The target was antibiotic biosynthesis monooxygenase from Gammaproteobacteria.

Target sequence: MKTPGHFITAKVLIDPQWSVAEGRQALDDYCQAMRQESGCTLALALQDNSQPRRFILWERYENQEAYQQHFTRSHTAAFIKAGWVSLVDVVETTLPAKD

Starting antibody Fv, numbered sequentially along each chain: VH: QVQLVQSGAEVKKPGASVKVSCKASGYTFTDASLHWVRQAPGQGLEWMGYIHEKSNSIKYHQNFKDRVTMTRDTSISTAYMELSRLRSDDTAVYYCARDSDSPDSPGFMAYWGQGTTVTVSS VL: DIVMSQSPSSLSASVGDRVTITCKSSQSLYALWYRRNWLAWYQQKPGKSPKLLIYWASSRASGVPDRFSGSGSGTDFTLTISSLQPEDFATYYCQQLIPEETFGQGTKLEIK

All structures and binding outcomes below were computed, and none was measured.

## Candidate 1: VL P99G

VL Pro99, in CDR-L3, lay against target Lys81 and Ala82. With glycine there, predicted binding was stronger, and this candidate became the parent. VL Gly99 formed a backbone-to-backbone hydrogen bond with target Lys81. Removing a proline ring frees the amide NH and loosens the chain, either of which could have allowed that bond.

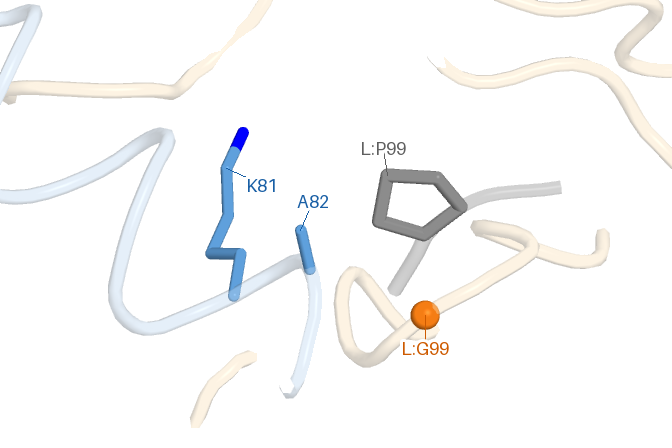
VL P99G beside target Lys81 and Ala82, with the old side chain gray, the new one orange and target residues blue. In every panel, a dashed line is a polar contact in that particular model; the description keeps to bonds found in a majority of the models.

## Candidate 2: VH P106H

Histidine replaced VH Pro106, a CDR-H3 residue resting on target Thr72. The candidate ranked far lower and could not be placed reliably on the target. The compact ring may have shaped the loop in a way that histidine could not.

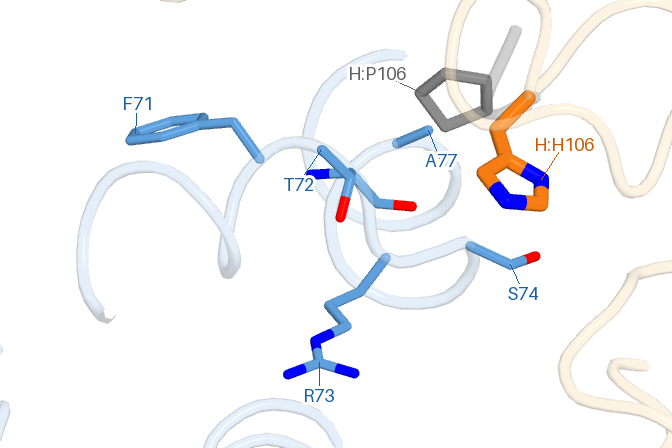
VH P106H with target Phe71, Thr72, Ser74 and Ala77.

## Candidate 3: VH G107P / VL Y34W

The backbone of VH Gly107 (CDR-H3) hydrogen-bonded to target Lys81. VL Tyr34 (framework) touched target Phe71 and Ile80 and bonded to the Phe71 backbone. Together, the mutations were predicted to weaken binding greatly.

VL Trp34 kept the tyrosine's contacts and added target Ala77, while VH Pro107 met target Thr72 and Ala77 but lost the Lys81 bond. The pose shifted, drawing CDR-H2 onto target Ala78 and Ala82 and breaking other contacts with Thr72, Ser74 and Lys81. Proline may have distorted CDR-H3, although neither mutation was tested alone.

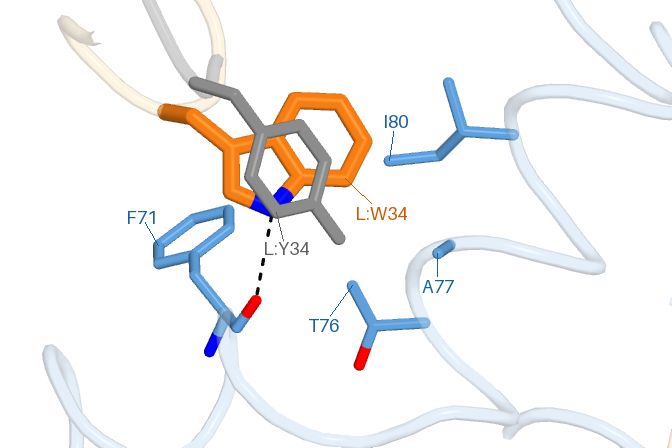
VL Y34W with target Phe71, Thr76, Ala77 and Ile80.

## Candidate 4: VH D31G/Y50F

VH Asp31 (CDR-H1) touched and hydrogen-bonded to target Ser74 and His75, and VH Tyr50 (CDR-H2) leaned on target Ala78. The double mutant was predicted to bind worse. VH Phe50 preserved its contact, but VH Gly31 offered only a backbone bond to target Ser74, and VL Trp38 left target Ala77. Losing the aspartate's polar contacts was a plausible, though unisolated, cause.

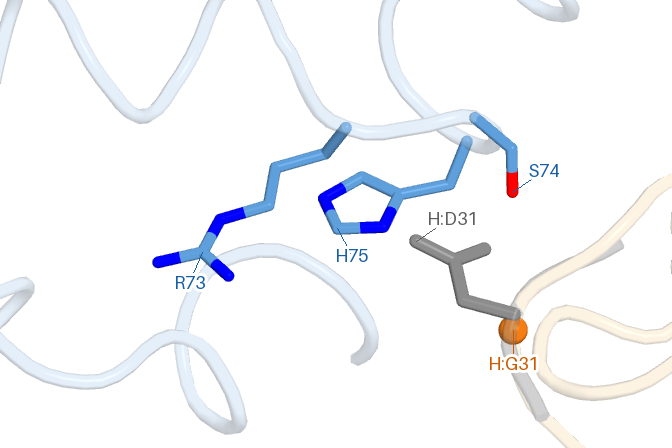
VH D31G near target Arg73, Ser74 and His75.

## Candidate 5: VH D31N / VL L97W

These mutations neutralized VH Asp31, the partner of target Ser74 and His75, and enlarged VL Leu97 (CDR-L3), which touched target Lys81. Predicted binding was much weaker, and no dependable pose emerged. The lost charge, crowding by the indole, or both could have been responsible.

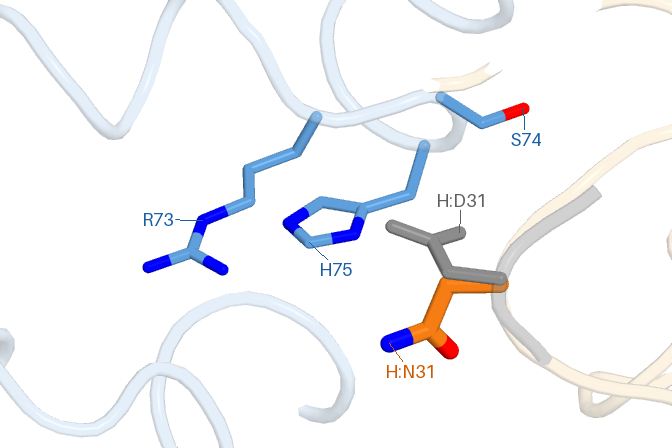
VH D31N laid onto the parent's pose, near target Arg73, Ser74 and His75.

## Candidate 6: VH D31Y/K54S/P103N

In the parent, VH Asp31 engaged target Ser74 and His75, VH Lys54 (CDR-H2) hydrogen-bonded to target Gln36, and VH Pro103 (CDR-H3) sat against target Thr72. The triple mutant ranked lower. VH Tyr31 and Asn103 only grazed target Ser74 and Thr72, respectively, and VH Ser54 had no lasting contact. All three sites thinned, so the cost may have been shared.

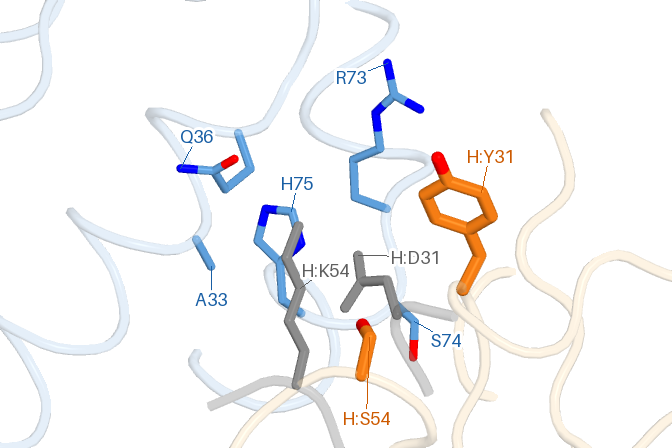
VH D31Y/K54S with target Ala33, Gln36, Ser74 and His75.

## Candidate 7: VL W33V

The framework residue VL Trp33 covered target Phe71, Ile80, Leu87 and Val90. Valine was predicted to destabilize the complex. It reached only target Phe71, and VH Asp31 also lost its packing against target His75. Valine was probably too small to span this broad nonpolar patch.

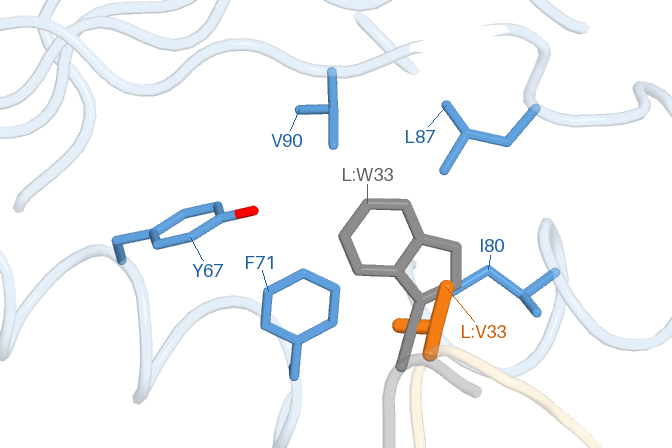
VL W33V among target Tyr67, Phe71, Ile80, Leu87 and Val90.

## Candidate 8: VH Y50N/D101A

VH Tyr50 contacted target Ala78, whereas VH Asp101 (CDR-H3) had no consistent target partner. Changing both gave weaker predicted binding. Neither new residue engaged the target, though VL Leu32 picked up target Leu87. The missing aromatic ring may have mattered, as may an indirect effect on CDR-H3.

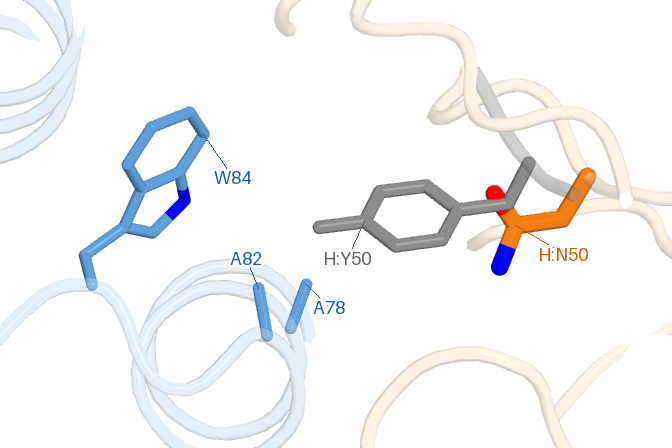
VH Y50N with target Ala78, Ala82 and Trp84.

## Candidate 9: VH S102N

VH Ser102, in CDR-H3, only brushed target Thr72. Asparagine left predicted binding essentially unchanged, and the parent was kept. The new side chain found no steady partner, suggesting that this position contributed little.

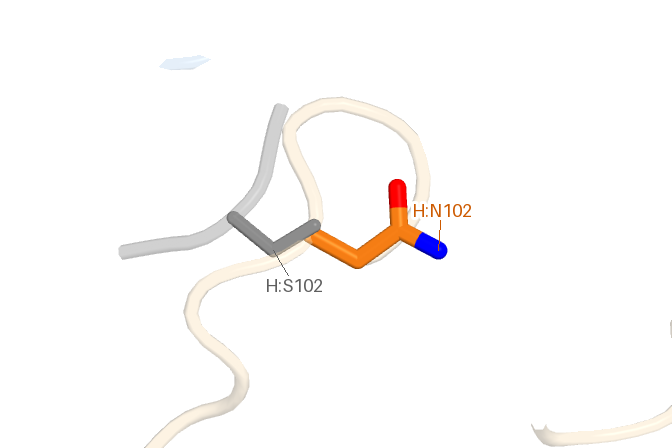
VH S102N, with no target residue close enough to draw.

## Candidate 10: VH A32Y/S33P/S55L

All three original residues made only faint contacts: VH Ala32 (CDR-H1) with target Ser74, VH Ser33 with target Ser74 and Ala78, and VH Ser55 (CDR-H2) with target Asp29. The combination was predicted to strengthen binding and joined VL P99G in the parent.

VH Leu55 nestled among target Tyr30, His75, Ala78 and Phe79. VH Tyr32 settled against target Ser74, which VH Pro33 only skimmed. VH Lys54 gained target Ala33 and His75, while VH Asp31 lost its packing on target Ser74 and its bonds to His75. Burying leucine in a largely aromatic pocket was a likely benefit, but the three effects were not separated.

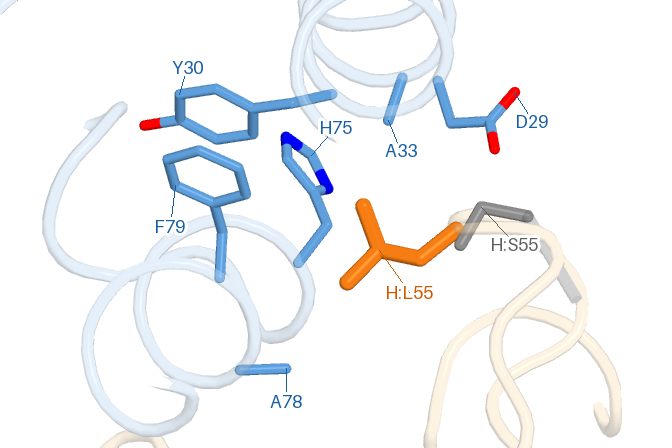
VH S55L among target Tyr30, His75, Ala78 and Phe79.

## Candidate 11: VH L55Y / VL Y34F/L97E

VH Leu55 filled the pocket by target Tyr30, VL Tyr34 bonded to the target Phe71 backbone, and VL Leu97 flanked target Lys81. This candidate ranked far below the parent and had no trustworthy pose. Tyrosine might have overfilled the pocket, phenylalanine lacked a hydrogen-bonding hydroxyl, and glutamate replaced a nonpolar contact; any could have contributed.

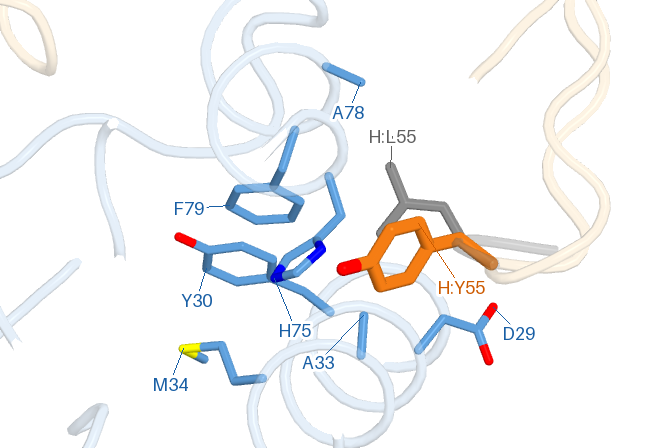
VH L55Y laid onto the parent's pose, with target Tyr30, Met34, His75 and Phe79.

## Candidate 12: VL W38Y

VL Trp38, in the framework, lay across target Ala77 and Lys81. Tyrosine alone was predicted to weaken binding sharply. The complex could not be modelled with confidence, hinting that the indole's size and shape mattered beyond its being aromatic.

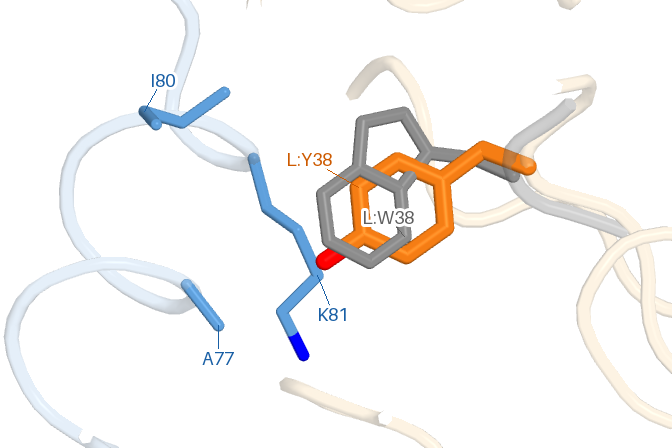
VL W38Y laid onto the parent's pose, beside target Ala77, Ile80 and Lys81.

## Candidate 13: VH L55H

Histidine took the place of VH Leu55 among target Tyr30, His75, Ala78 and Phe79. The mutant was predicted to bind much worse. VH His55 touched only target Ala33. VH Lys54 lost target Ala33 and His75, and VL Trp38 lost target Ala77, although VL Leu32 gained target Leu87. This single change suggested that the pocket preferred an aliphatic side chain to a polar ring.

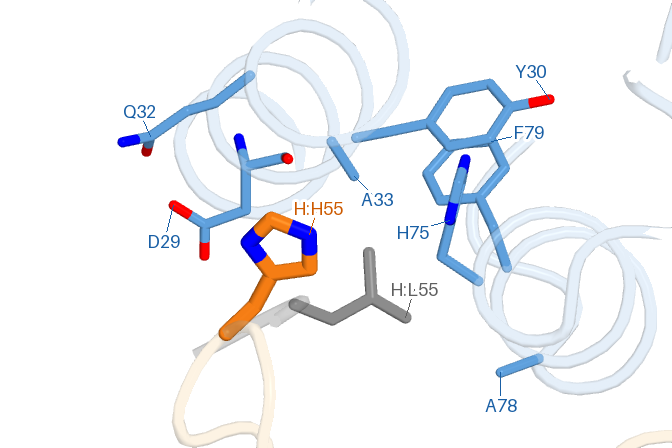
VH L55H with target Tyr30, Ala33, His75, Ala78 and Phe79.

## Candidate 14: VH K54G

VH Lys54 ran alongside target Ala33 and His75. Without its side chain, the design ranked lower. VH Gly54 made only glancing contact with target Ala33, so the lysine's long carbon chain had probably supplied useful packing.

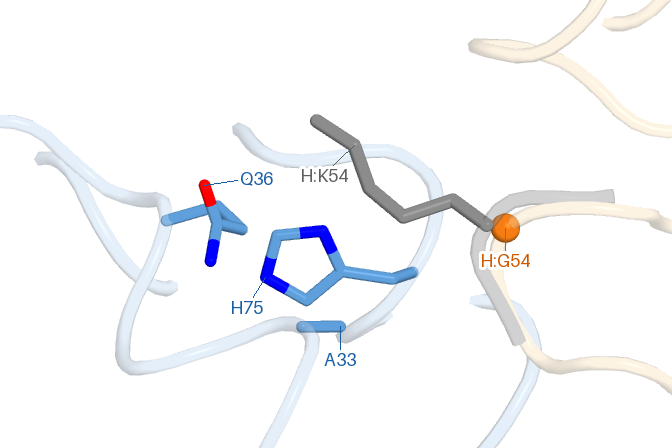
VH K54G near target Ala33, Gln36 and His75.

## Candidate 15: VH H52I/G107E

VH His52 (CDR-H2) hydrogen-bonded to target Ser74 and touched His75, while the VH Gly107 backbone bonded to target Lys81. The pair of mutations was predicted to destabilize the complex severely, leaving its geometry uncertain. Isoleucine's side chain could not replace the histidine's bond, and VH position 107 may have had little room for glutamate.

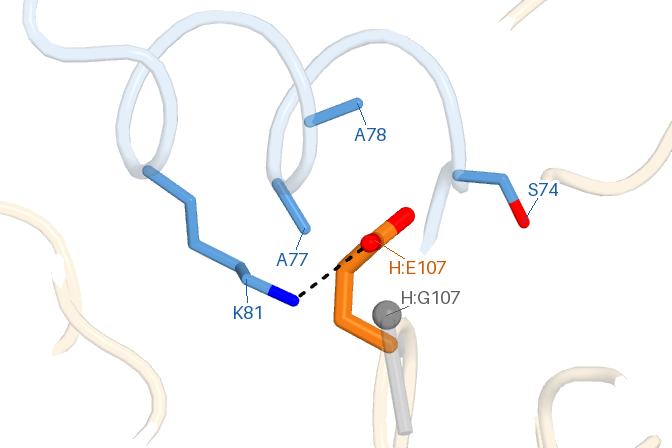
VH G107E with target Ser74, Ala77, Ala78 and Lys81.

## Candidate 16: VH H52N/K54R / VL G99Q

VH His52 contacted target Ser74 and His75, VH Lys54 met target Ala33 and His75, and VL Gly99 paired with the target Lys81 backbone. Predicted binding was far weaker after these mutations. With no reliable pose, contacts could not explain the loss.

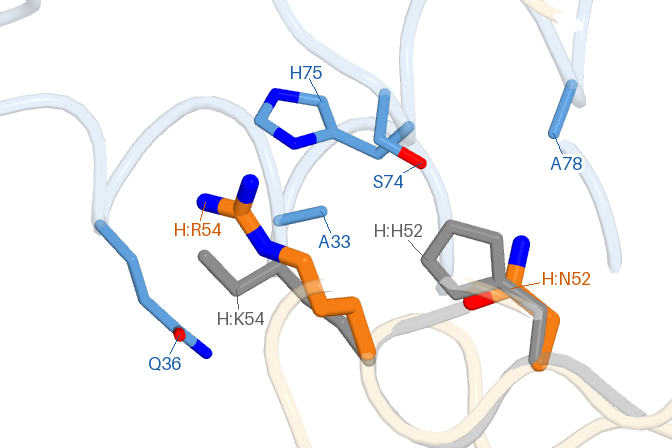
VH H52N/K54R laid onto the parent's pose, with target Ala33, Gln36, Ser74 and His75.

## Candidate 17: VH P33Q / VL I98D

VH Pro33 lightly touched target Ser74, and VL Ile98 (CDR-L3) scarcely reached target Lys81. The candidate ranked higher, and both mutations were kept.

VH Gln33 hydrogen-bonded to target Ser74 through its backbone and to target Lys81 through its side chain, while VL Asp98 stayed peripheral. VH Asp99 gained a bond to target Ser74, VL Leu32 and Glu101 packed against target Leu87 and Lys81, respectively, and VH Pro106 left target Ala77. The bridging glutamine and the extra negative charge near the lysine may both have helped.

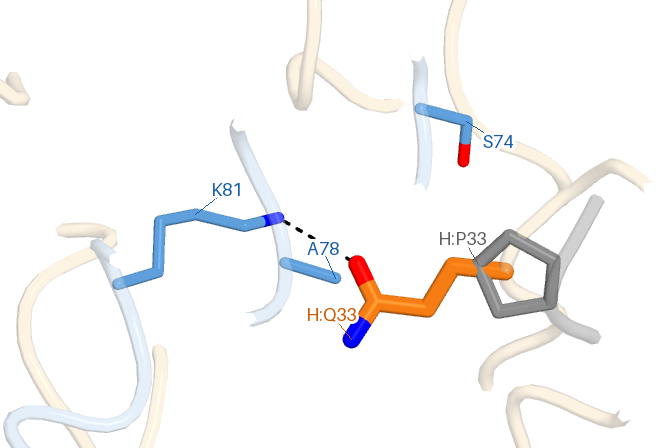
VH P33Q with target Ser74, Ala78 and Lys81.

## Overall ranking and target preferences

Candidate 17 was the best design, carrying VH A32Y/S33Q/S55L and VL I98D/P99G. It ranked far higher than the start, with a confidently predicted interface.

Final sequence: VH: QVQLVQSGAEVKKPGASVKVSCKASGYTFTDYQLHWVRQAPGQGLEWMGYIHEKLNSIKYHQNFKDRVTMTRDTSISTAYMELSRLRSDDTAVYYCARDSDSPDSPGFMAYWGQGTTVTVSS VL: DIVMSQSPSSLSASVGDRVTITCKSSQSLYALWYRRNWLAWYQQKPGKSPKLLIYWASSRASGVPDRFSGSGSGTDFTLTISSLQPEDFATYYCQQLDGEETFGQGTKLEIK

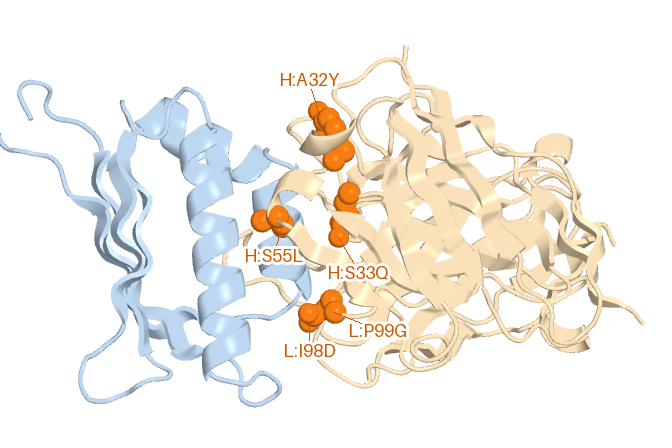
The final complex, with the target pale blue, the binder pale orange and side chains that differ from the start as orange spheres.

The predictions favored well-fitted nonpolar side chains on the target's helices: leucine at VH 55 against target Tyr30 and Phe79, tryptophan at VL 33 across target Phe71, Ile80 and Leu87, and tryptophan at VL 38 over target Ala77 and Lys81. VH Lys54 and Pro106 supplied further packing, and VL Tyr34 combined packing with a hydrogen bond at target Phe71.

They also favored polar partners for target Ser74 (VH His52, VH Asp99 and the CDR-H1 backbone) and target Lys81 (VH Gln33, a salt bridge from VL Glu101, and the backbones of VH Gly107 and VL Gly99), though most were not tested singly.

Single mutations argued against shrinking either tryptophan, removing the VH Lys54 side chain, or placing histidine at VH 55 or 106 or proline at VL 99. Replacing VH Asp31, Tyr50, His52 or Gly107, or VL Tyr34 or Leu97, was also disfavored, but that evidence came only from combinations.